Q: The target is a KTSC domain-containing protein from Verrucomicrobiales: MNTKQIHQWRASAAINSDASELALQFTDGTQGVFKNLPPMRLAALVAVLESSQRAFVTLDGSNQPWISNAPNAPGE

The starting antibody Fv, numbered sequentially along each chain, is: VH: EVQLQQSGAELVRAGSSVKMSCKASGYTFTDFSMNWVKQRPGQGLEWIGYISAYFGTTKYNEKFKGKTTLTVDKSSSTAYMQLRSLTSEDSAVYFCARVEAQLENTGFAYWGQGTTLTVSS VL: DIQMTQTTSSLSASLGDRVTISCRASQDISNYLNWYQQKPDGTVSLLIYYASNLLSGVPSRFSGSGSGTDYSLTISNLEQEDIATYFCQQSRSLPWTFGGGTKLEIK

Predicted structure:
Amino acid sequence: MNTKQIHQWRASAAINSDASELALQFTDGTQGVFKNLPPMRLAALVAVLESSQRAFVTLDGSNQPWISNAPNAPGE
Amino acid sequence: EVQLQQSGAELVRAGSSVKMSCKASGYTFTDFSMNWVKQRPGQGLEWIGYISAYFGTTKYNEKFKGKTTLTVDKSSSTAYMQLRSLTSEDSAVYFCARVEAQLENTGFAYWGQGTTLTVSS
Amino acid sequence: DIQMTQTTSSLSASLGDRVTISCRASQDISNYLNWYQQKPDGTVSLLIYYASNLLSGVPSRFSGSGSGTDYSLTISNLEQEDIATYFCQQSRSLPWTFGGGTKLEIK
Repeated sequence: MNTKQIHQWRASAAINSDASELALQFTDGTQGVFKNLPPMRLAALVAVLESSQRAFVTLDGSNQPWISNAPNAPGE
Repeated sequence: EVQLQQSGAELVRAGSSVKMSCKASGYTFTDFSMNWVKQRPGQGLEWIGYISAYFGTTKYNEKFKGKTTLTVDKSSSTAYMQLRSLTSEDSAVYFCARVEAQLENTGFAYWGQGTTLTVSS
Repeated sequence: DIQMTQTTSSLSASLGDRVTISCRASQDISNYLNWYQQKPDGTVSLLIYYASNLLSGVPSRFSGSGSGTDYSLTISNLEQEDIATYFCQQSRSLPWTFGGGTKLEIK
């Protein structure tokens, strides 16, 4: 099982540049900090994070990470 | 190369407080939480808690809540643990430790060398 | 809290032997089980994570197995440097908890 529940998150985007950052803290005490995200990708990820009270990071069959509002990768 | 360098051994009186440090190098300090582990002779290892270096928030093992305060100084890449109201039960080696990678539960791949605390009566 | 039990507290074996160290969890931990080695000088090293994944740089004579509540660390072709205490640890749910340790001695 390659799923972690997000405990809290912070998104930051620069007003005058494309600089951005998404920080995730997981319920197991680990973190993920993702820097220099394209602005539209950051916006999409924040939309998923805000879509429900619970959000998750899940690794798919190719070991690629997803943020979702369900505890499993898309198509599962 | 990831390194966790802990402060030196401490000899302190019962009833007092102590603050020990764990200086991190070889990685971006705010990318990972810092964990703390206690080892008493004959009792094995006990997880104390973690502090998020990014968020500054903590989670404690209930056994250590009220005894322990975890903090970080981002500018010096240093994590601190303070123990209060010391008793002989607090005499132990204390480790800081970090997981291997983001996004994965990989166990503690990096350990400090340990700080020995001796509490005298 | 999830209790981790290593019923064998010490073990003696000969160089070249194959030894198996057991660890049992009080409930299913779904392979969230790590193995650590603590050398006599106090140095702690991670050997295996997620029940069976060998950390890079760890000798291949170490292997992990198990599922559910029952897990094992196997050391094949025992060497002098394997004198240490071995701890299991669950990372399924907080608080993280460790087994009591198994001290390995070589005759």

A: All structures and binding changes here come from computational predictions, not measurements.

Q: What's the binding verdict on N to P at heavy position 105?

A: Favorable: predicted binding is stronger, and this candidate becomes the parent. In CDR-H3, asparagine only grazes target K4 and D28, whereas proline rests against target N2. Heavy Q102 and L103 also gain contacts, so proline's rigid ring may steady the loop.

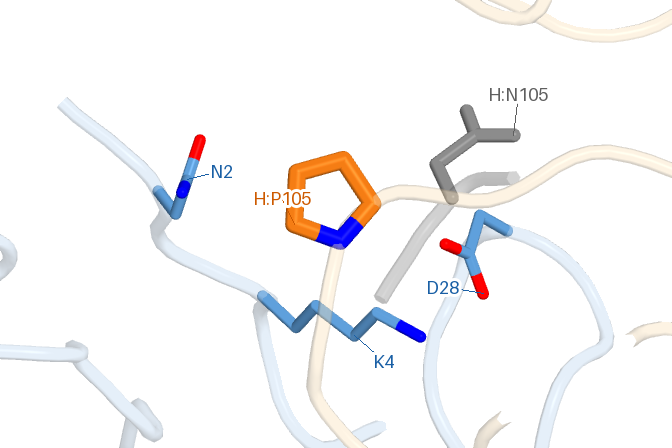
Heavy N to P at 105 beside target N2, K4 and D28, with the old side chain gray, the new orange and target residues blue. The close-ups each come from a single predicted structure, whose polar contacts are dashed; the text follows the consensus of the predictions, so the two can differ.

Q: Is binding diminished by L to K at heavy position 103?

A: Yes, predicted binding falls sharply. This CDR-H3 leucine nestles among target F26, F34, V57 and P65, a hydrophobic patch that probably resists a charge. The lysine candidate cannot be placed reliably, so its contacts are unknown.

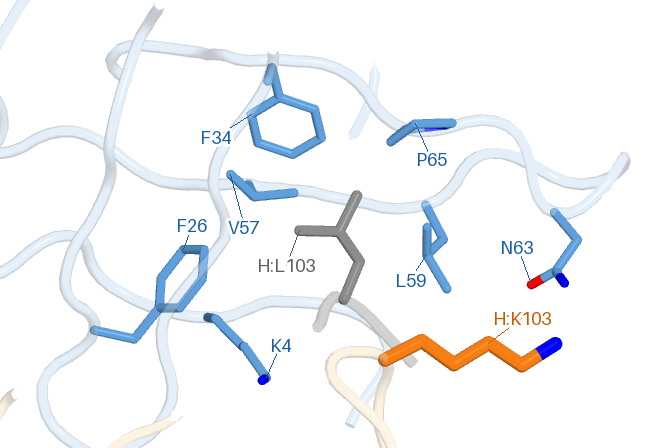
Heavy L to K at 103, with target F26, F34, V57 and P65.

Q: Does T to Q at heavy position 57 gain or lose affinity?

A: It loses a great deal of predicted affinity. Threonine in CDR-H2 hydrogen-bonds to target Q25, while glutamine merely lies against it. The longer side chain may shift the fit: heavy S33 and Q102 lose hydrogen bonds, although heavy Y50 and A53 gain them.

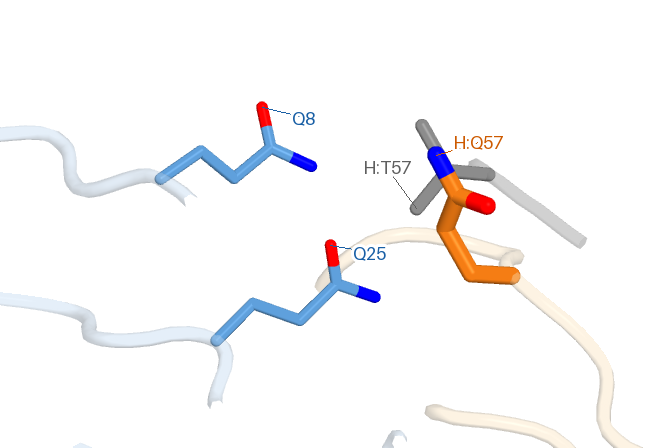
Heavy T to Q at 57, with target Q8 and Q25.

Q: Y to L at light position 50: good or bad for binding?

A: Neither, really. Predicted binding holds steady, and the parent stays. This CDR-L2 tyrosine only brushes target N2, and leucine makes no lasting contact.

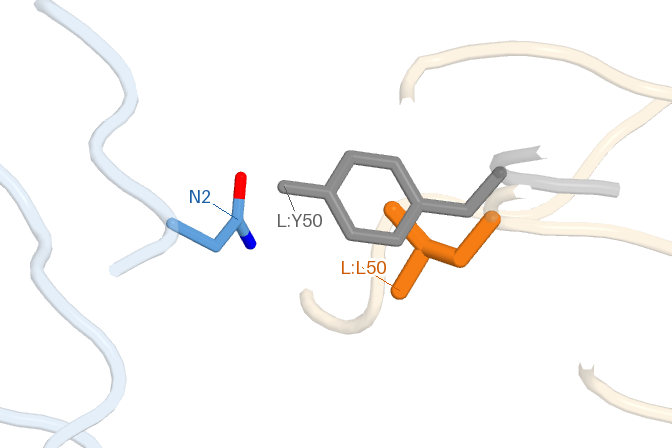
Light Y to L at 50, with target N2.

Q: Would W to K at light position 96 make a stronger or weaker candidate?

A: Stronger, the prediction suggests, and it becomes the parent. Tryptophan in CDR-L3 leans on target D28, which lysine hardly reaches. A positive charge near that aspartate may help, but no salt bridge appears, so the contacts leave the gain unexplained.

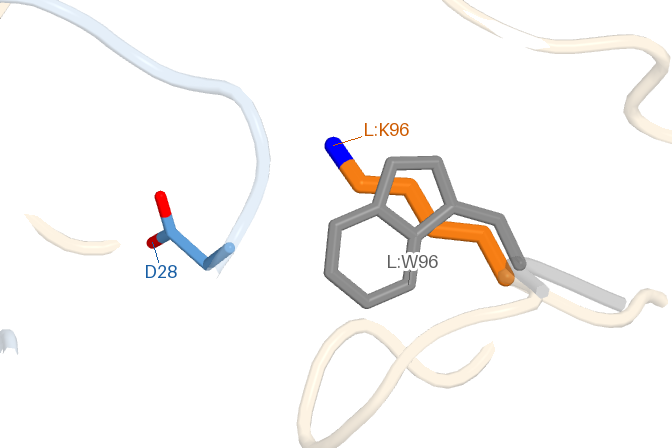
Light W to K at 96, with target D28.

Q: What does Y to N at light position 32 do to binding?

A: Nothing notable is predicted, so tyrosine stays. The replacement removes a hydrogen bond from CDR-L1 to target N2 and offers no stable substitute, suggesting that this bond contributes little.

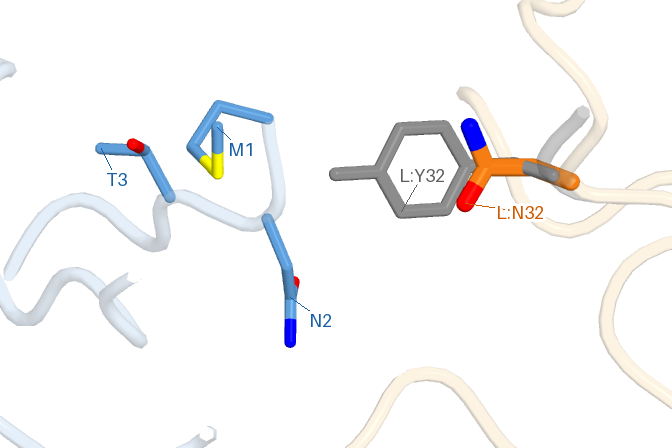
Light Y to N at 32, with target M1, N2 and T3.

Q: What's the verdict on Y to T at heavy position 54?

A: Unfavorable: modelled binding is weaker. The CDR-H2 tyrosine spreads over target R10, E21, A23 and V33 and hydrogen-bonds to that glutamate. Threonine makes only a backbone hydrogen bond to target R10 and is probably too small to cover this surface.

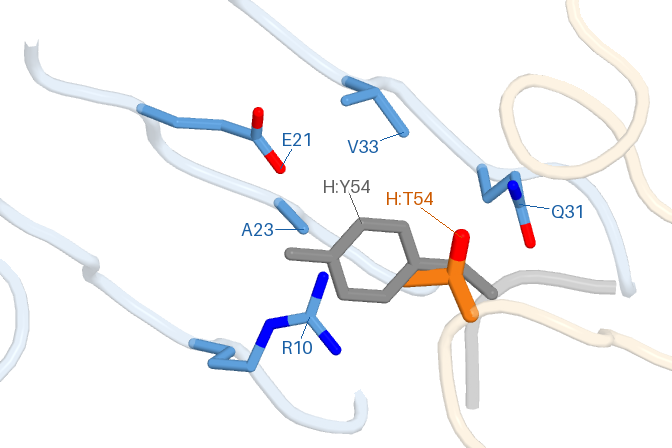
Heavy Y to T at 54, with target R10, E21, A23 and V33.

Q: Does L to N at heavy position 103 diminish binding?

A: Yes, greatly, in the prediction. Asparagine keeps contact with target F34 but loses target F26 and P65, and neighboring CDR-H3 contacts go too. It is close to leucine in size, so polarity is the likely problem.

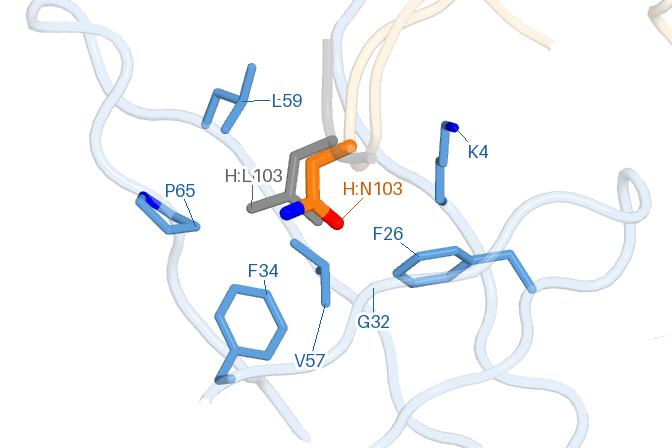
Heavy L to N at 103, with target F26, F34 and P65.

Q: Tell me whether P back to N at heavy position 105 gains or loses affinity.

A: Computed affinity drops steeply. Proline's packing against target N2 gives way to a glancing contact with target M1, and heavy L103 loses its backbone hydrogen bond to target N2. Light Y32 gains contacts with target M1, apparently too little to compensate. This again suggests that proline organizes the loop.

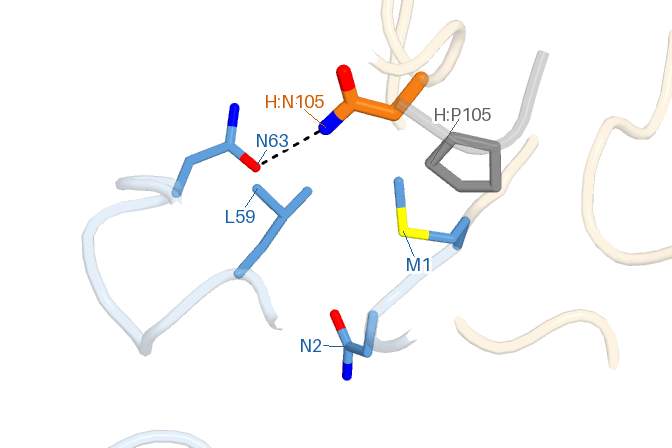
Heavy P to N at 105, with target M1 and N2.

Q: Is Y to Q at heavy position 50 good or bad for binding?

A: Bad; predicted binding drops. Both side chains sit against target G29 from CDR-H2, and glutamine adds a hydrogen bond to its backbone. Other bonds form nearby, but heavy F55, T57 and V99 lose contacts, so the aromatic ring may support the surrounding fit.

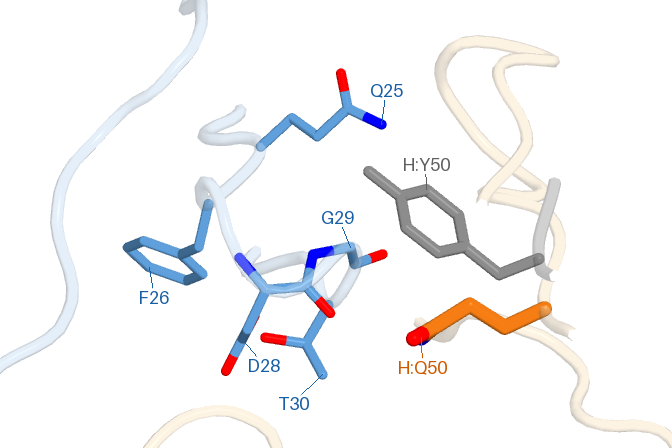
Heavy Y to Q at 50, with target D28, G29 and T30.

Q: Would L to V at heavy position 103 be stronger or weaker?

A: Neither; predicted binding seems equivalent, and the parent keeps leucine. Valine holds on to target F34, trades target F26 and P65 for L59, and moves the backbone hydrogen bond from target N2 to K4. The patch apparently accepts another branched hydrophobic residue.

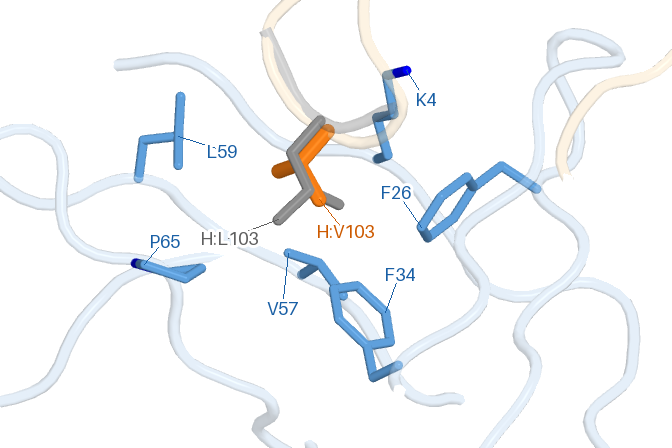
Heavy L to V at 103, with target K4, F26, F34, L59 and P65.

Q: What does Q to I at heavy position 102 do to binding?

A: It weakens predicted binding severely. Isoleucine preserves this CDR-H3 position's packing against target Q31 and G32 and adds target F34. However, its side chain cannot make glutamine's hydrogen bond to the backbone of target V33, which probably matters more.

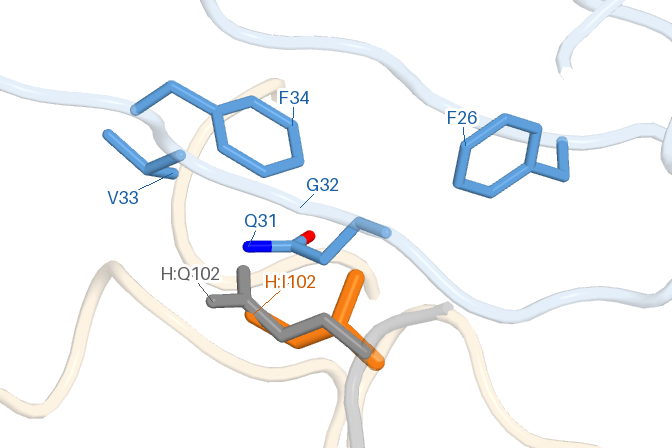
Heavy Q to I at 102, with target Q31, G32, V33 and F34.

Q: And the verdict on Q to F at heavy position 102?

A: Very unfavorable: computed binding is far weaker. The ring reaches target F26 and F34, but the bond to target V33 again disappears, and heavy L103 loses touch with target F26. Extra hydrophobic contact seems a poor substitute for that bond.

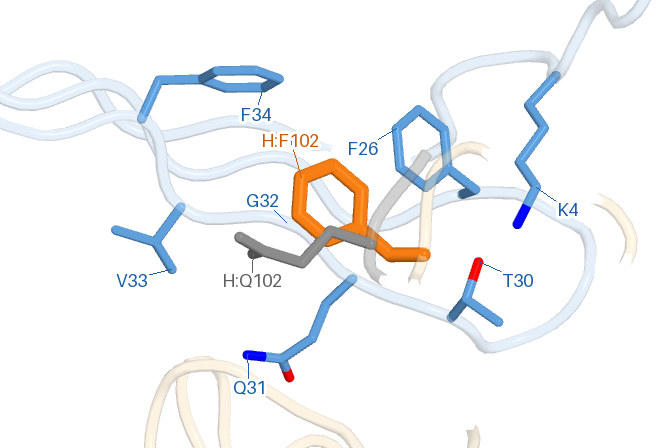
Heavy Q to F at 102, with target F26, V33 and F34.

Q: Is binding diminished with Y to T at light position 50?

A: Yes, it is predicted to be. Tyrosine just skims target M1, and threonine has no persistent contact. Leucine is tolerated here in an earlier parent, so the cost may be indirect. Heavy Q102 and light Y32 each lose a contact, but the same losses are harmless in other candidates, leaving the cause unclear.

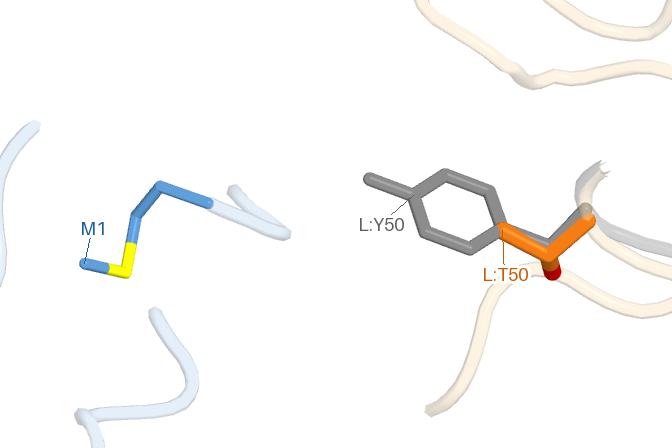
Light Y to T at 50, with target M1.

Q: Does G to L at heavy position 56 gain or lose affinity?

A: It gains predicted affinity and becomes the parent. Neither residue touches the target consistently. Heavy Y54 gains a backbone hydrogen bond to target R10, while heavy T57 loses a bond to target Q8. Replacing flexible glycine may settle CDR-H2, though the contacts do not establish that.

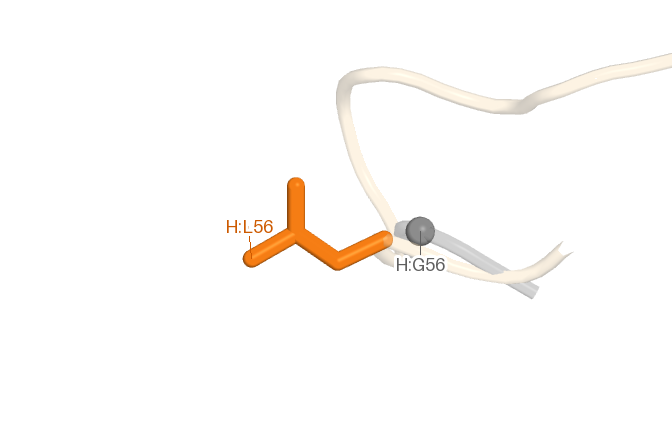
Heavy G to L at 56, with no target residue near enough to draw.

Q: L to R at light position 94: good or bad for binding?

A: Bad; modelled binding declines. Leucine in CDR-L3 lies against target D28, whereas arginine hydrogen-bonds to the backbone of target T27. Heavy Y54, heavy L103 and light Y32 each lose a contact, so the long, charged side chain may disturb the wider fit.

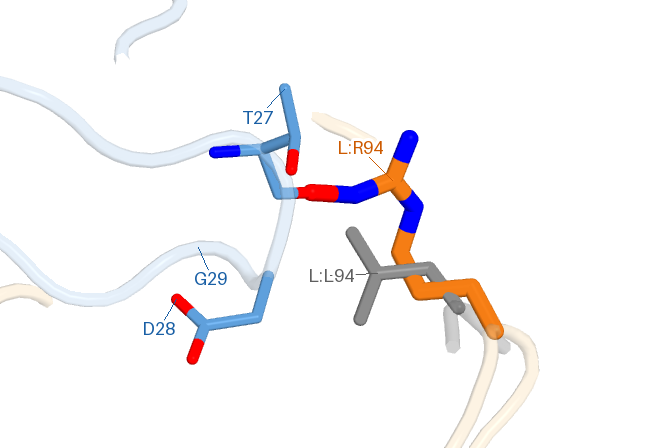
Light L to R at 94, with target T27, D28 and G29.

Q: On this parent, would Y to N at light position 32 be stronger or weaker?

A: Neither; it is again predicted to be equivalent and is not carried forward. The hydrogen bond to target N2 goes, as does the contact between heavy L103 and target V57, without evident cost.

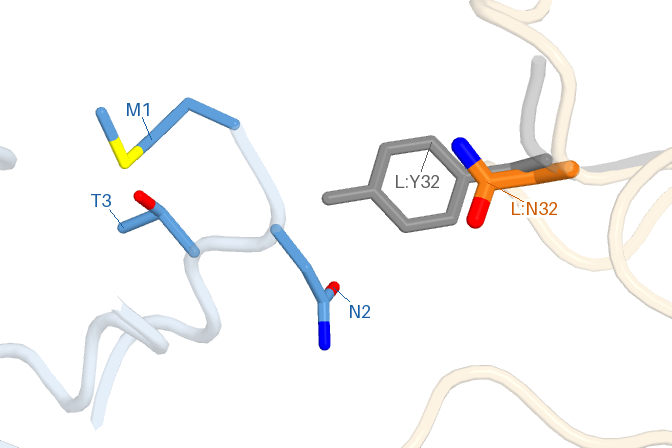
Light Y to N at 32, with target M1, N2 and T3.

Q: What does L to M at heavy position 103 do to binding?

A: It weakens predicted binding. Methionine still meets target F26, F34 and V57, but loses target P65 and the backbone hydrogen bond to target N2. Since valine is tolerated, a compact, branched shape may suit the patch better than a long, flexible one.

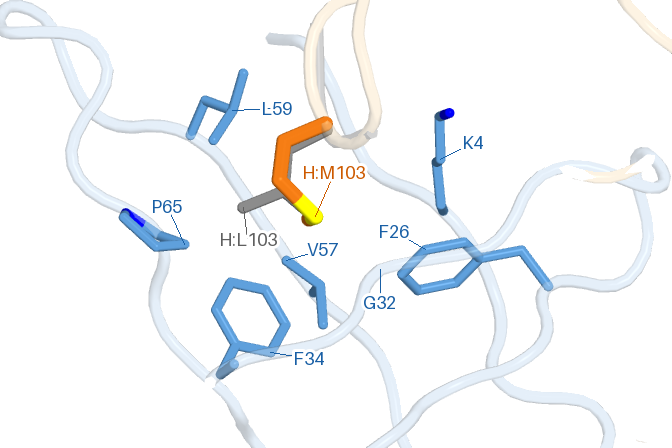
Heavy L to M at 103, with target F26, F34, V57 and P65.

Q: Which candidate is best overall?

A: The one combining N to P at heavy position 105, W to K at light position 96 and G to L at heavy position 56. Its interface is confidently modelled, and its predicted binding is far stronger than the starting design's.

Its sequence is: VH: EVQLQQSGAELVRAGSSVKMSCKASGYTFTDFSMNWVKQRPGQGLEWIGYISAYFLTTKYNEKFKGKTTLTVDKSSSTAYMQLRSLTSEDSAVYFCARVEAQLEPTGFAYWGQGTTLTVSS VL: DIQMTQTTSSLSASLGDRVTISCRASQDISNYLNWYQQKPDGTVSLLIYYASNLLSGVPSRFSGSGSGTDYSLTISNLEQEDIATYFCQQSRSLPKTFGGGTKLEIK

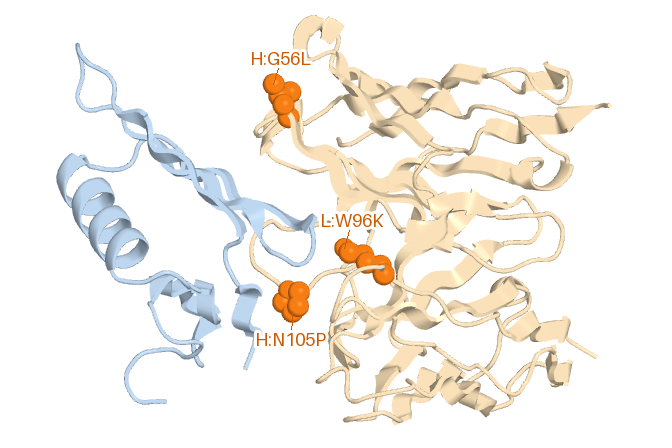
The final complex, with the target pale blue, the binder pale orange and side chains that differ from the start as orange spheres.

Q: What does this target want from a binder?

A: The predictions favor an interface carried mainly by the heavy chain. In CDR-H3, that means glutamine at heavy 102 to bond with the backbone of target V33, leucine or valine at heavy 103 for the hydrophobic patch around target F34, and proline at heavy 105. In CDR-H2, they favor tyrosines at heavy 50 and 54, leucine over glycine at heavy 56, and threonine at heavy 57 to bond with target Q25. Heavy F55's broad packing, CDR-H1's hydrogen bonds to target Q31 and heavy D31's salt bridge to target K35 also appear, though no replacement tests them.

On the light chain, the predictions prefer leucine at 94 and lysine at 96 near target D28, and tolerate asparagine at 32 and leucine at 50. They disfavor threonine at light 50, arginine at light 94 and methionine at heavy 103. The largest predicted losses come from charged or polar residues at heavy 103, hydrophobic ones at heavy 102, glutamine at heavy 57 and a return to asparagine at heavy 105.